Biochemist: An arginine at the end of a helix stands out at this site on a GNAT family N-acetyltransferase from Alteromonadales.

The target sequence is: MQTYKEAAIEESDLLTSLVRRAKAHWGYPQEWMEEWKEELTISPSYIASNIVVVLESDKKIVGFFGLELKDGFAYLGHLWIEPSHIGTGLGKLLFAKVCKEALNRGYSTMELVADPNAEGFYRRYGATKIDEVHGSILGTPRVLPRLRLNLKSTNKSLNNDAEKRAF

The starting minibinder is: MVEIKPPSSDNGELTPEDVLELLKNEKEIFISYVEQIKRMAEKNPNLSESDVIELLSLAYLRYIKYTEQDKKLLEQAIKNEKKSKKSR

The two are predicted to dock like this:
Amino acid sequence: MQTYKEAAIEESDLLTSLVRRAKAHWGYPQEWMEEWKEELTISPSYIASNIVVVLESDKKIVGFFGLELKDGFAYLGHLWIEPSHIGTGLGKLLFAKVCKEALNRGYSTMELVADPNAEGFYRRYGATKIDEVHGSILGTPRVLPRLRLNLKSTNKSLNNDAEKRAF
Amino acid sequence: MVEIKPPSSDNGELTPEDVLELLKNEKEIFISYVEQIKRMAEKNPNLSESDVIELLSLAYLRYIKYTEQDKKLLEQAIKNEKKSKKSR
Repeated sequence: MQTYKEAAIEESDLLTSLVRRAKAHWGYPQEWMEEWKEELTISPSYIASNIVVVLESDKKIVGFFGLELKDGFAYLGHLWIEPSHIGTGLGKLLFAKVCKEALNRGYSTMELVADPNAEGFYRRYGATKIDEVHGSILGTPRVLPRLRLNLKSTNKSLNNDAEKRAF
Repeated sequence: MVEIKPPSSDNGELTPEDVLELLKNEKEIFISYVEQIKRMAEKNPNLSESDVIELLSLAYLRYIKYTEQDKKLLEQAIKNEKKSKKSR
């Protein structure tokens, strides 16, 4: 049974562990994972000040999102699925939920900075690259895409894809 | 733990009743966060008084921000409902 719940502030460490497991799933070097430790932390302050929603399946957290409401657009700060549930469609369900959440709060657009390994997922549902974020990790250059979604058209695309699978 | 109730409508237009439920949910979330912060302070002696005040301030600012957004949504939902009645 799948349910959505507002994240408890006390779940900070549990969500942090999920993020780190999910990031490691892409196969990054261990020294990169160590360098990203703080960046891959979901703090109590983050939960208290943003919309953090967990997806539970059989009373276990299997994913969550962090949605940050800005002036003029929603920002998807986090979208994570437990690695054992990747490929089961839960990522799409969680993404549809966050898009609907932003729509219900009056936003027409959402932006995010994607891991390159996840860019294809967002582009499938209408995300377009609007900028690049340039950085480095332990001396290695790293470029991340900044993506923008039209929430109404993305929500429509997500609904159509679900209906096809149901038939 | 505060469960998020979905809107009663199919993500199209929120009714005034849907938005009133959002307002209730924000109050429940805030109360829950205050209780959680209290428990964290009791369990973690390294959590300073200024850390607790900061978390409470963030929870309160979230409550104010989203309540103001929900009030704007309520105004729009009422306006949309009146339009439907006039178009008859």

How do they meet?

Structural biologist: All structures and binding outcomes here are computed, not measured. That arginine, the target's Arg105, forms a salt bridge with the binder's Glu26. The binder's first helix covers the target loop around Ile9, its second reaches from Pro44 to Arg105, and its N-terminal tail follows the target's first strand.

Biochemist: What does leucine in place of the binder's Arg62 do?

Structural biologist: It is predicted to destabilize the complex severely. Despite sitting near the target's like-charged Arg105, Arg62 forms a salt bridge with Glu6 and a hydrogen bond to the Asn50 backbone. Leucine can make neither, which may be why no reliable binding mode emerges.

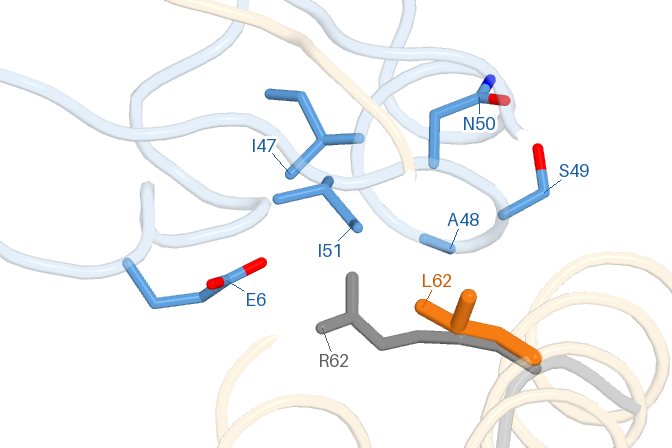
Leucine in place of Arg62, overlaid on the earlier pose near Glu6 and Asn50, with the old side chain gray, the new orange and target residues blue. The close-ups each come from a single predicted structure, whose polar contacts are dashed; some don't hold up in repeat predictions, and the text doesn't count them.

Biochemist: And isoleucine in place of Gln69, in the second helix?

Structural biologist: Predicted affinity increases, so this becomes the working design. A hydrogen bond to the target's Tyr107 gives way to contact with Arg105, whose hydrocarbon stem plausibly suits a nonpolar neighbor. The target's Ser49 also trades contact with the binder's Leu58 for Arg62.

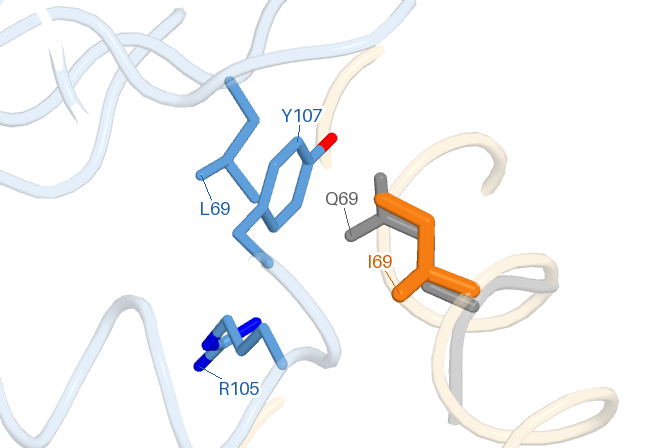
Isoleucine in place of Gln69, with the target's Leu69, Arg105 and Tyr107.

Biochemist: What about alanine in place of Ser8, in the tail?

Structural biologist: The mutation is predicted to be damaging, and serine stays. Neither residue makes lasting contact with the target, so the interface offers no explanation.

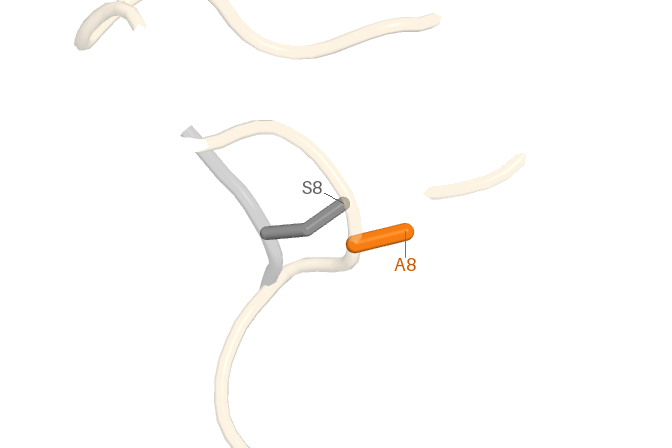
Alanine in place of Ser8, with no target residue close enough to draw.

Biochemist: Suppose we combine phenylalanine in place of Gln36, serine in place of Arg39 and isoleucine in place of Leu55?

Structural biologist: Predicted affinity decreases sharply, and the binder's placement becomes uncertain. In the working design, Gln36 touches the target's Ala8 and hydrogen-bonds to the Ile9 backbone, Arg39 pairs with Glu10, and Leu55 rests against Pro44 and Ser45. This variant cannot apportion the blame.

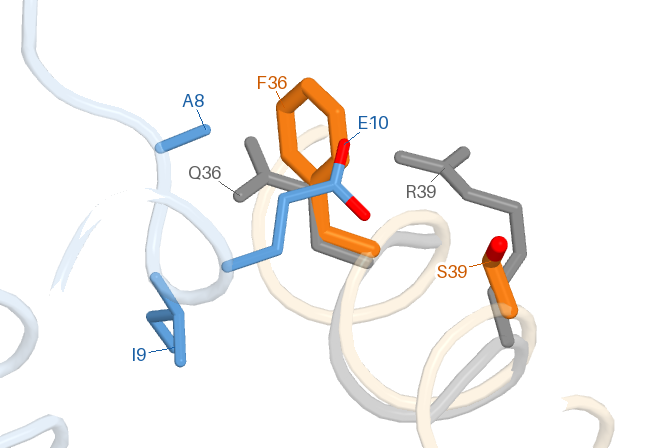
Phenylalanine in place of Gln36 and serine in place of Arg39, with the target's Ala8, Ile9 and Glu10.

Biochemist: Then isoleucine in place of Gln36, alone?

Structural biologist: That is predicted to be highly damaging too, with no dependable pose. Isoleucine's side chain cannot hydrogen-bond to the target's Ile9 backbone, suggesting that this first-helix position needs a polar group.

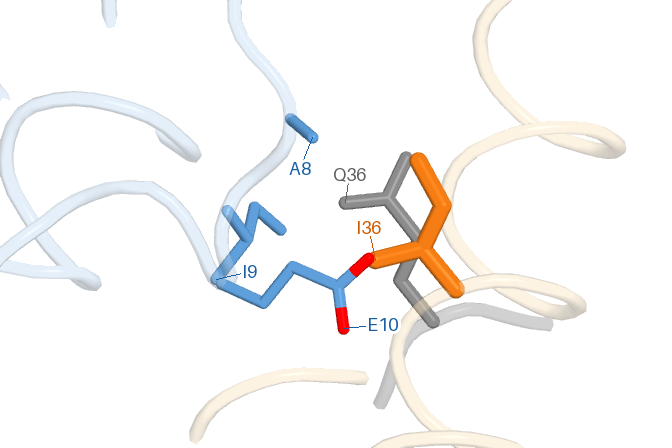
Isoleucine in place of Gln36, beside the target's Ala8, Ile9 and Glu10.

Biochemist: How does alanine in place of Leu58 fare?

Structural biologist: It is predicted to be tolerated, without a gain, so leucine remains. From the second helix, leucine leans on the target's Ser45, whereas alanine only grazes Ser45, Ala48 and Ser49. That packing apparently contributes little.

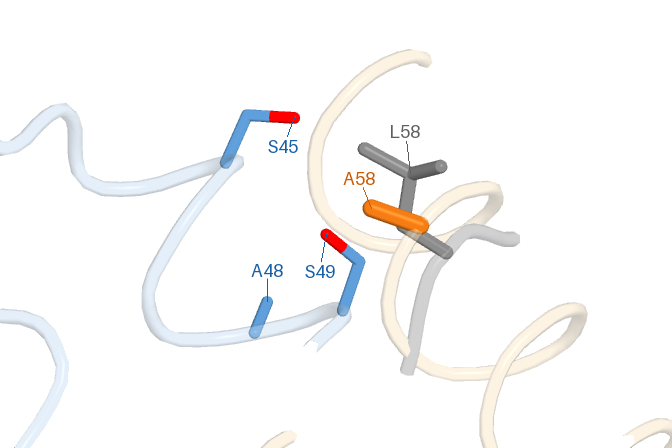
Alanine in place of Leu58, facing the target's Ser45, Ala48 and Ser49.

Biochemist: Take arginine in place of Pro7, tryptophan in place of Ile37 and arginine in place of Leu73.

Structural biologist: Together they are predicted to destabilize the complex greatly, leaving no trustworthy pose. Pro7 brushes the target's Asn104, Ile37 meets Ile9, and Leu73 lies against Arg105. Crowding at Ile9 or repulsion from Arg105 could be responsible, but neither is tested separately.

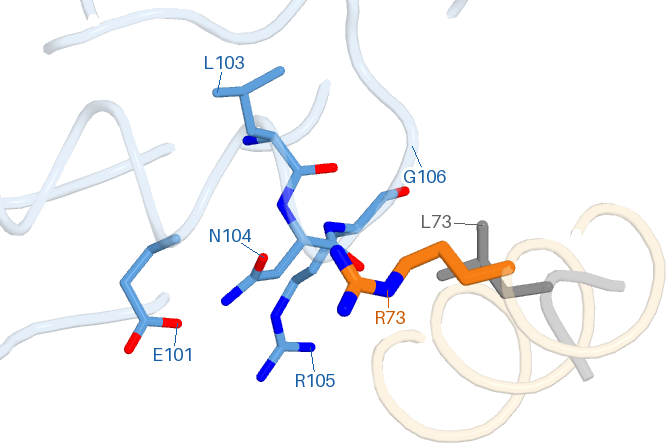
Arginine in place of Leu73, overlaid on the earlier pose near the target's Asn104, Arg105 and Gly106.

Biochemist: And tryptophan in place of Leu58?

Structural biologist: Predicted affinity decreases, although tryptophan keeps the contact with the target's Ser45 and adds Ser49. Since alanine is tolerated, a large ring may simply fit poorly against these small polar residues.

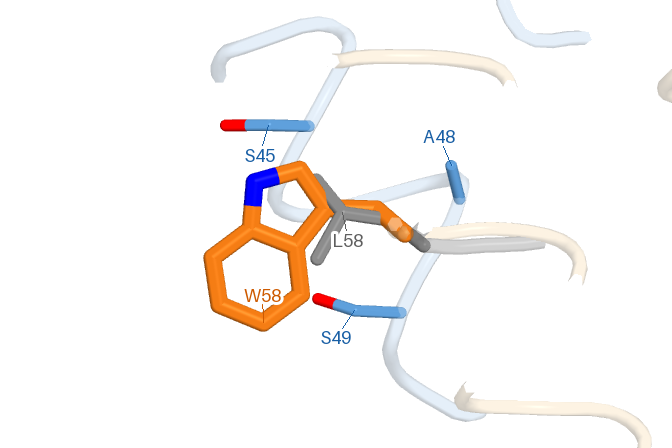
Tryptophan in place of Leu58, by the target's Ser45, Ala48 and Ser49.

Biochemist: What about tryptophan in place of Gln36?

Structural biologist: It is predicted to be severely damaging, and no convincing complex forms. Its bulky ring probably cannot reproduce glutamine's hydrogen bond to the target's Ile9 backbone. Every variant replacing this glutamine fares very poorly.

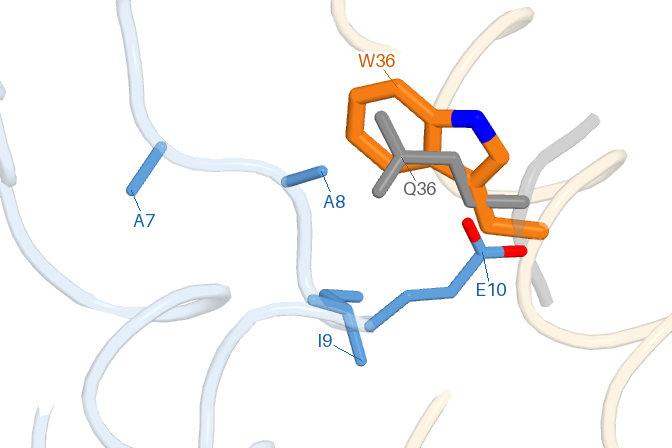
Tryptophan in place of Gln36, alongside the target's Ala7 through Glu10.

Biochemist: Consider lysine in place of both Glu3 and Ile4, with arginine in place of Lys65.

Structural biologist: The set is predicted to destabilize the complex. The tail loses Glu3's faint contact with the target's Tyr4 and Ile4's packing against Val53. In the second helix, arginine keeps Lys65's hydrogen bond to the target's Leu69 backbone but not its packing there. Any of these losses could matter.

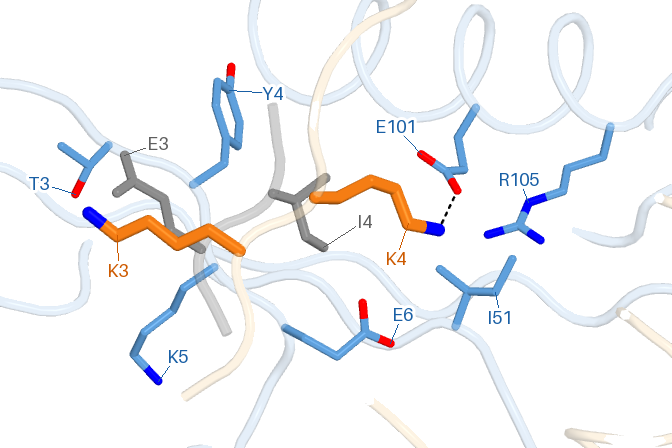
Lysines in place of Glu3 and Ile4, near the target's Tyr4, Lys5 and Glu6.

Biochemist: And asparagine in place of Met1, histidine in place of Pro7 and phenylalanine in place of Leu55?

Structural biologist: Predicted affinity falls, despite new hydrogen bonds. Asn1 still touches the target's Lys5 and bonds to Glu11 and the Glu6 backbone, while His7 bonds to Asn104. Phe55 keeps the target's Pro44 but loses Ser45. Exposed hydrogen bonds compete with water and may add little, though the cause remains unresolved.

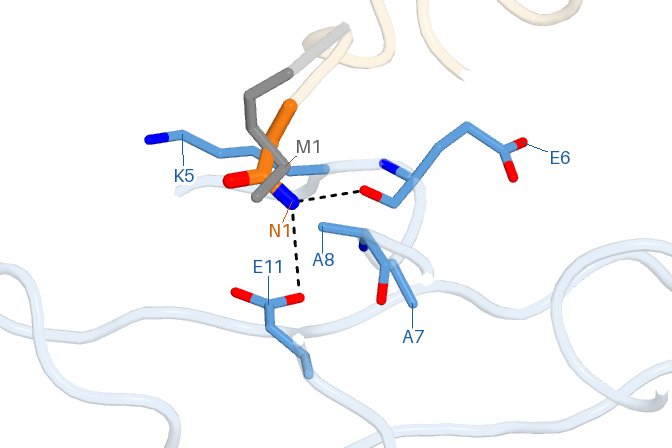
Asparagine in place of Met1, with the target's Lys5, Glu6 and Glu11.

Biochemist: What happens with histidine in place of Tyr66?

Structural biologist: The mutation is predicted to be advantageous and joins the working design. Both rings contact the target's Ile51 and Leu69, but now the binder's Arg62 also reaches Ile51. Perhaps the smaller ring lets the second helix settle more snugly.

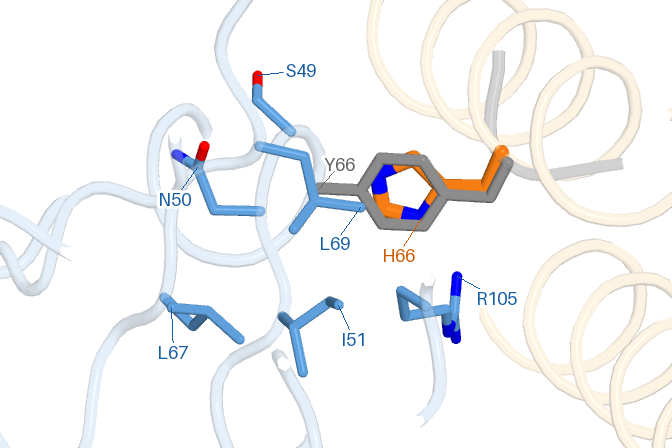
Histidine in place of Tyr66, with the target's Ile51 and Leu69.

Biochemist: And valine in place of Ile4?

Structural biologist: Predicted affinity is essentially unchanged, and isoleucine stays. It touches the target's Lys5 and Val53, while valine holds no persistent contact, so that packing seems dispensable.

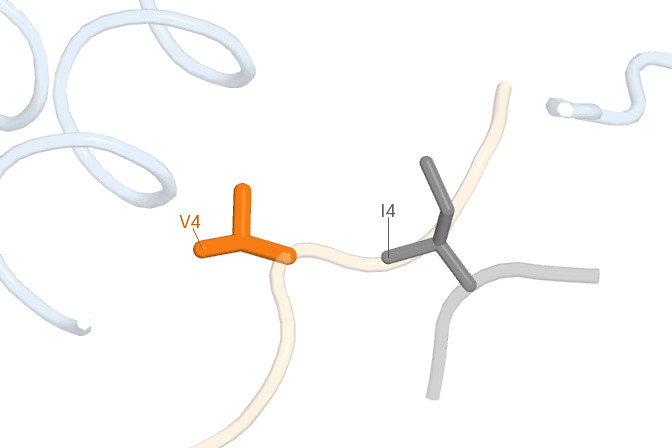
Valine in place of Ile4, with the old binder overlaid on the new pose and no target residue close enough to draw.

Biochemist: How about alanine in place of Ser8, isoleucine in place of Leu22 and histidine in place of Tyr33?

Structural biologist: The combination is predicted to stabilize the complex, and all three enter the working design. In the first helix, Ile22 sits against the target's Asn104 and Arg105, which leucine only skimmed, and Glu26 gains packing with Arg105. His33 retains the target's Ile9 and Ala48 but gives up Ile47 and a hydrogen bond to the Ala7 backbone. The binder's Ala8 still has no steady partner and was unfavorable alone earlier. Closer packing around Arg105 may help, but no single mutation can be credited.

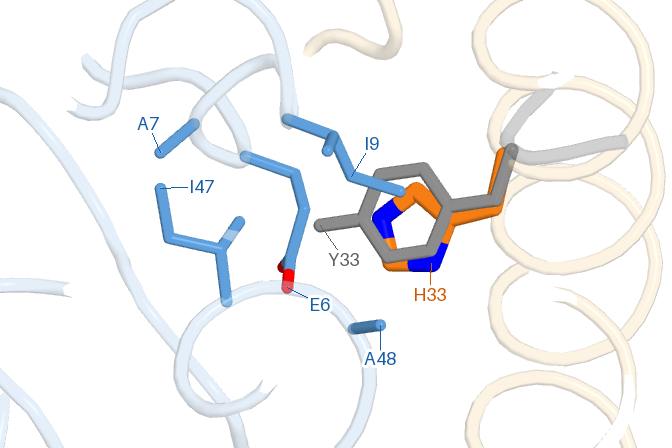
Histidine in place of Tyr33, near the target's Ala7, Ile9, Ile47 and Ala48.

Biochemist: And valine in place of Ile4 on this background?

Structural biologist: Again it is predicted to be neutral, so isoleucine is kept. This time valine preserves the contacts with the target's Lys5 and Val53 and adds packing and a backbone hydrogen bond with Tyr4. Such different contacts with the same outcome suggest an adaptable tail.

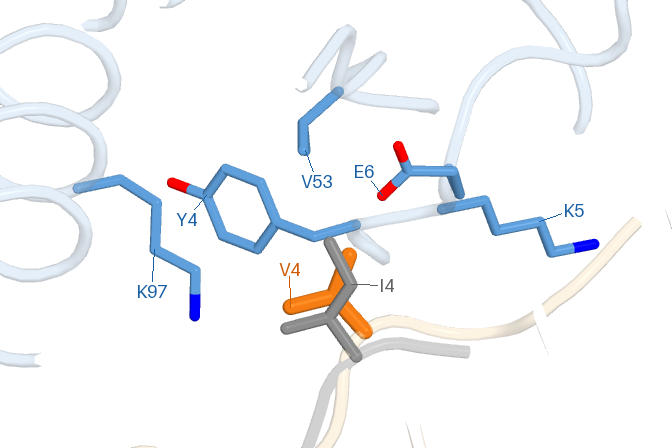
Valine in place of Ile4, with the target's Tyr4, Lys5 and Val53.

Biochemist: Which design comes out best?

Structural biologist: The working design with Ala8, Ile22, His33, His66 and Ile69, whose predicted binding is far better than the starting design's. In its confidently modelled interface, Ile69 now lies against the target's Leu69, and the binder's Asp70 forms a salt bridge with Arg105.

Its sequence is: MVEIKPPASDNGELTPEDVLEILKNEKEIFISHVEQIKRMAEKNPNLSESDVIELLSLAYLRYIKHTEIDKKLLEQAIKNEKKSKKSR

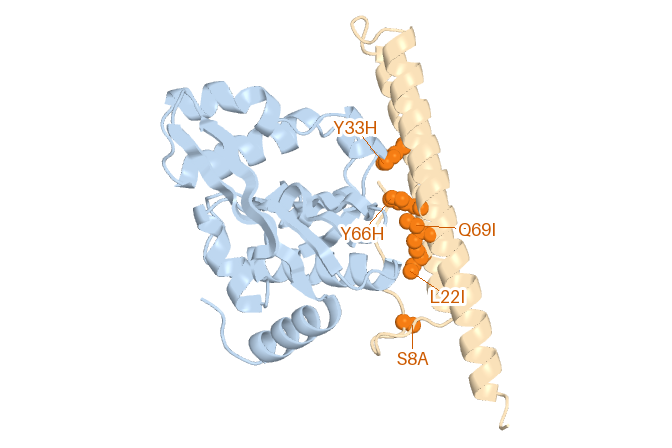
The final complex, target pale blue and binder pale orange, with side chains that differ from the start as orange spheres.

Biochemist: So what does this target want from a binder?

Structural biologist: The predictions most clearly favor two polar anchors on the binder: Gln36 for the target's Ile9 backbone, and Arg62 for its Glu6 and Asn50 backbone. They also favor histidine at binder position 66, against the target's Ile51 and Leu69, and nonpolar isoleucine at binder position 69.

With less direct support, they favor surrounding the target's Arg105 with aliphatic side chains at 22 and 73 and acids at 26 and 70, covering its Ile9 with His33, Ile37 and Met40, and pairing its Glu10 with Arg39. Binder positions 4 and 58 tolerate smaller residues. The predictions argue against hydrophobic replacements for either anchor, a bulky ring at 58, and assuming that extra contacts mean tighter binding.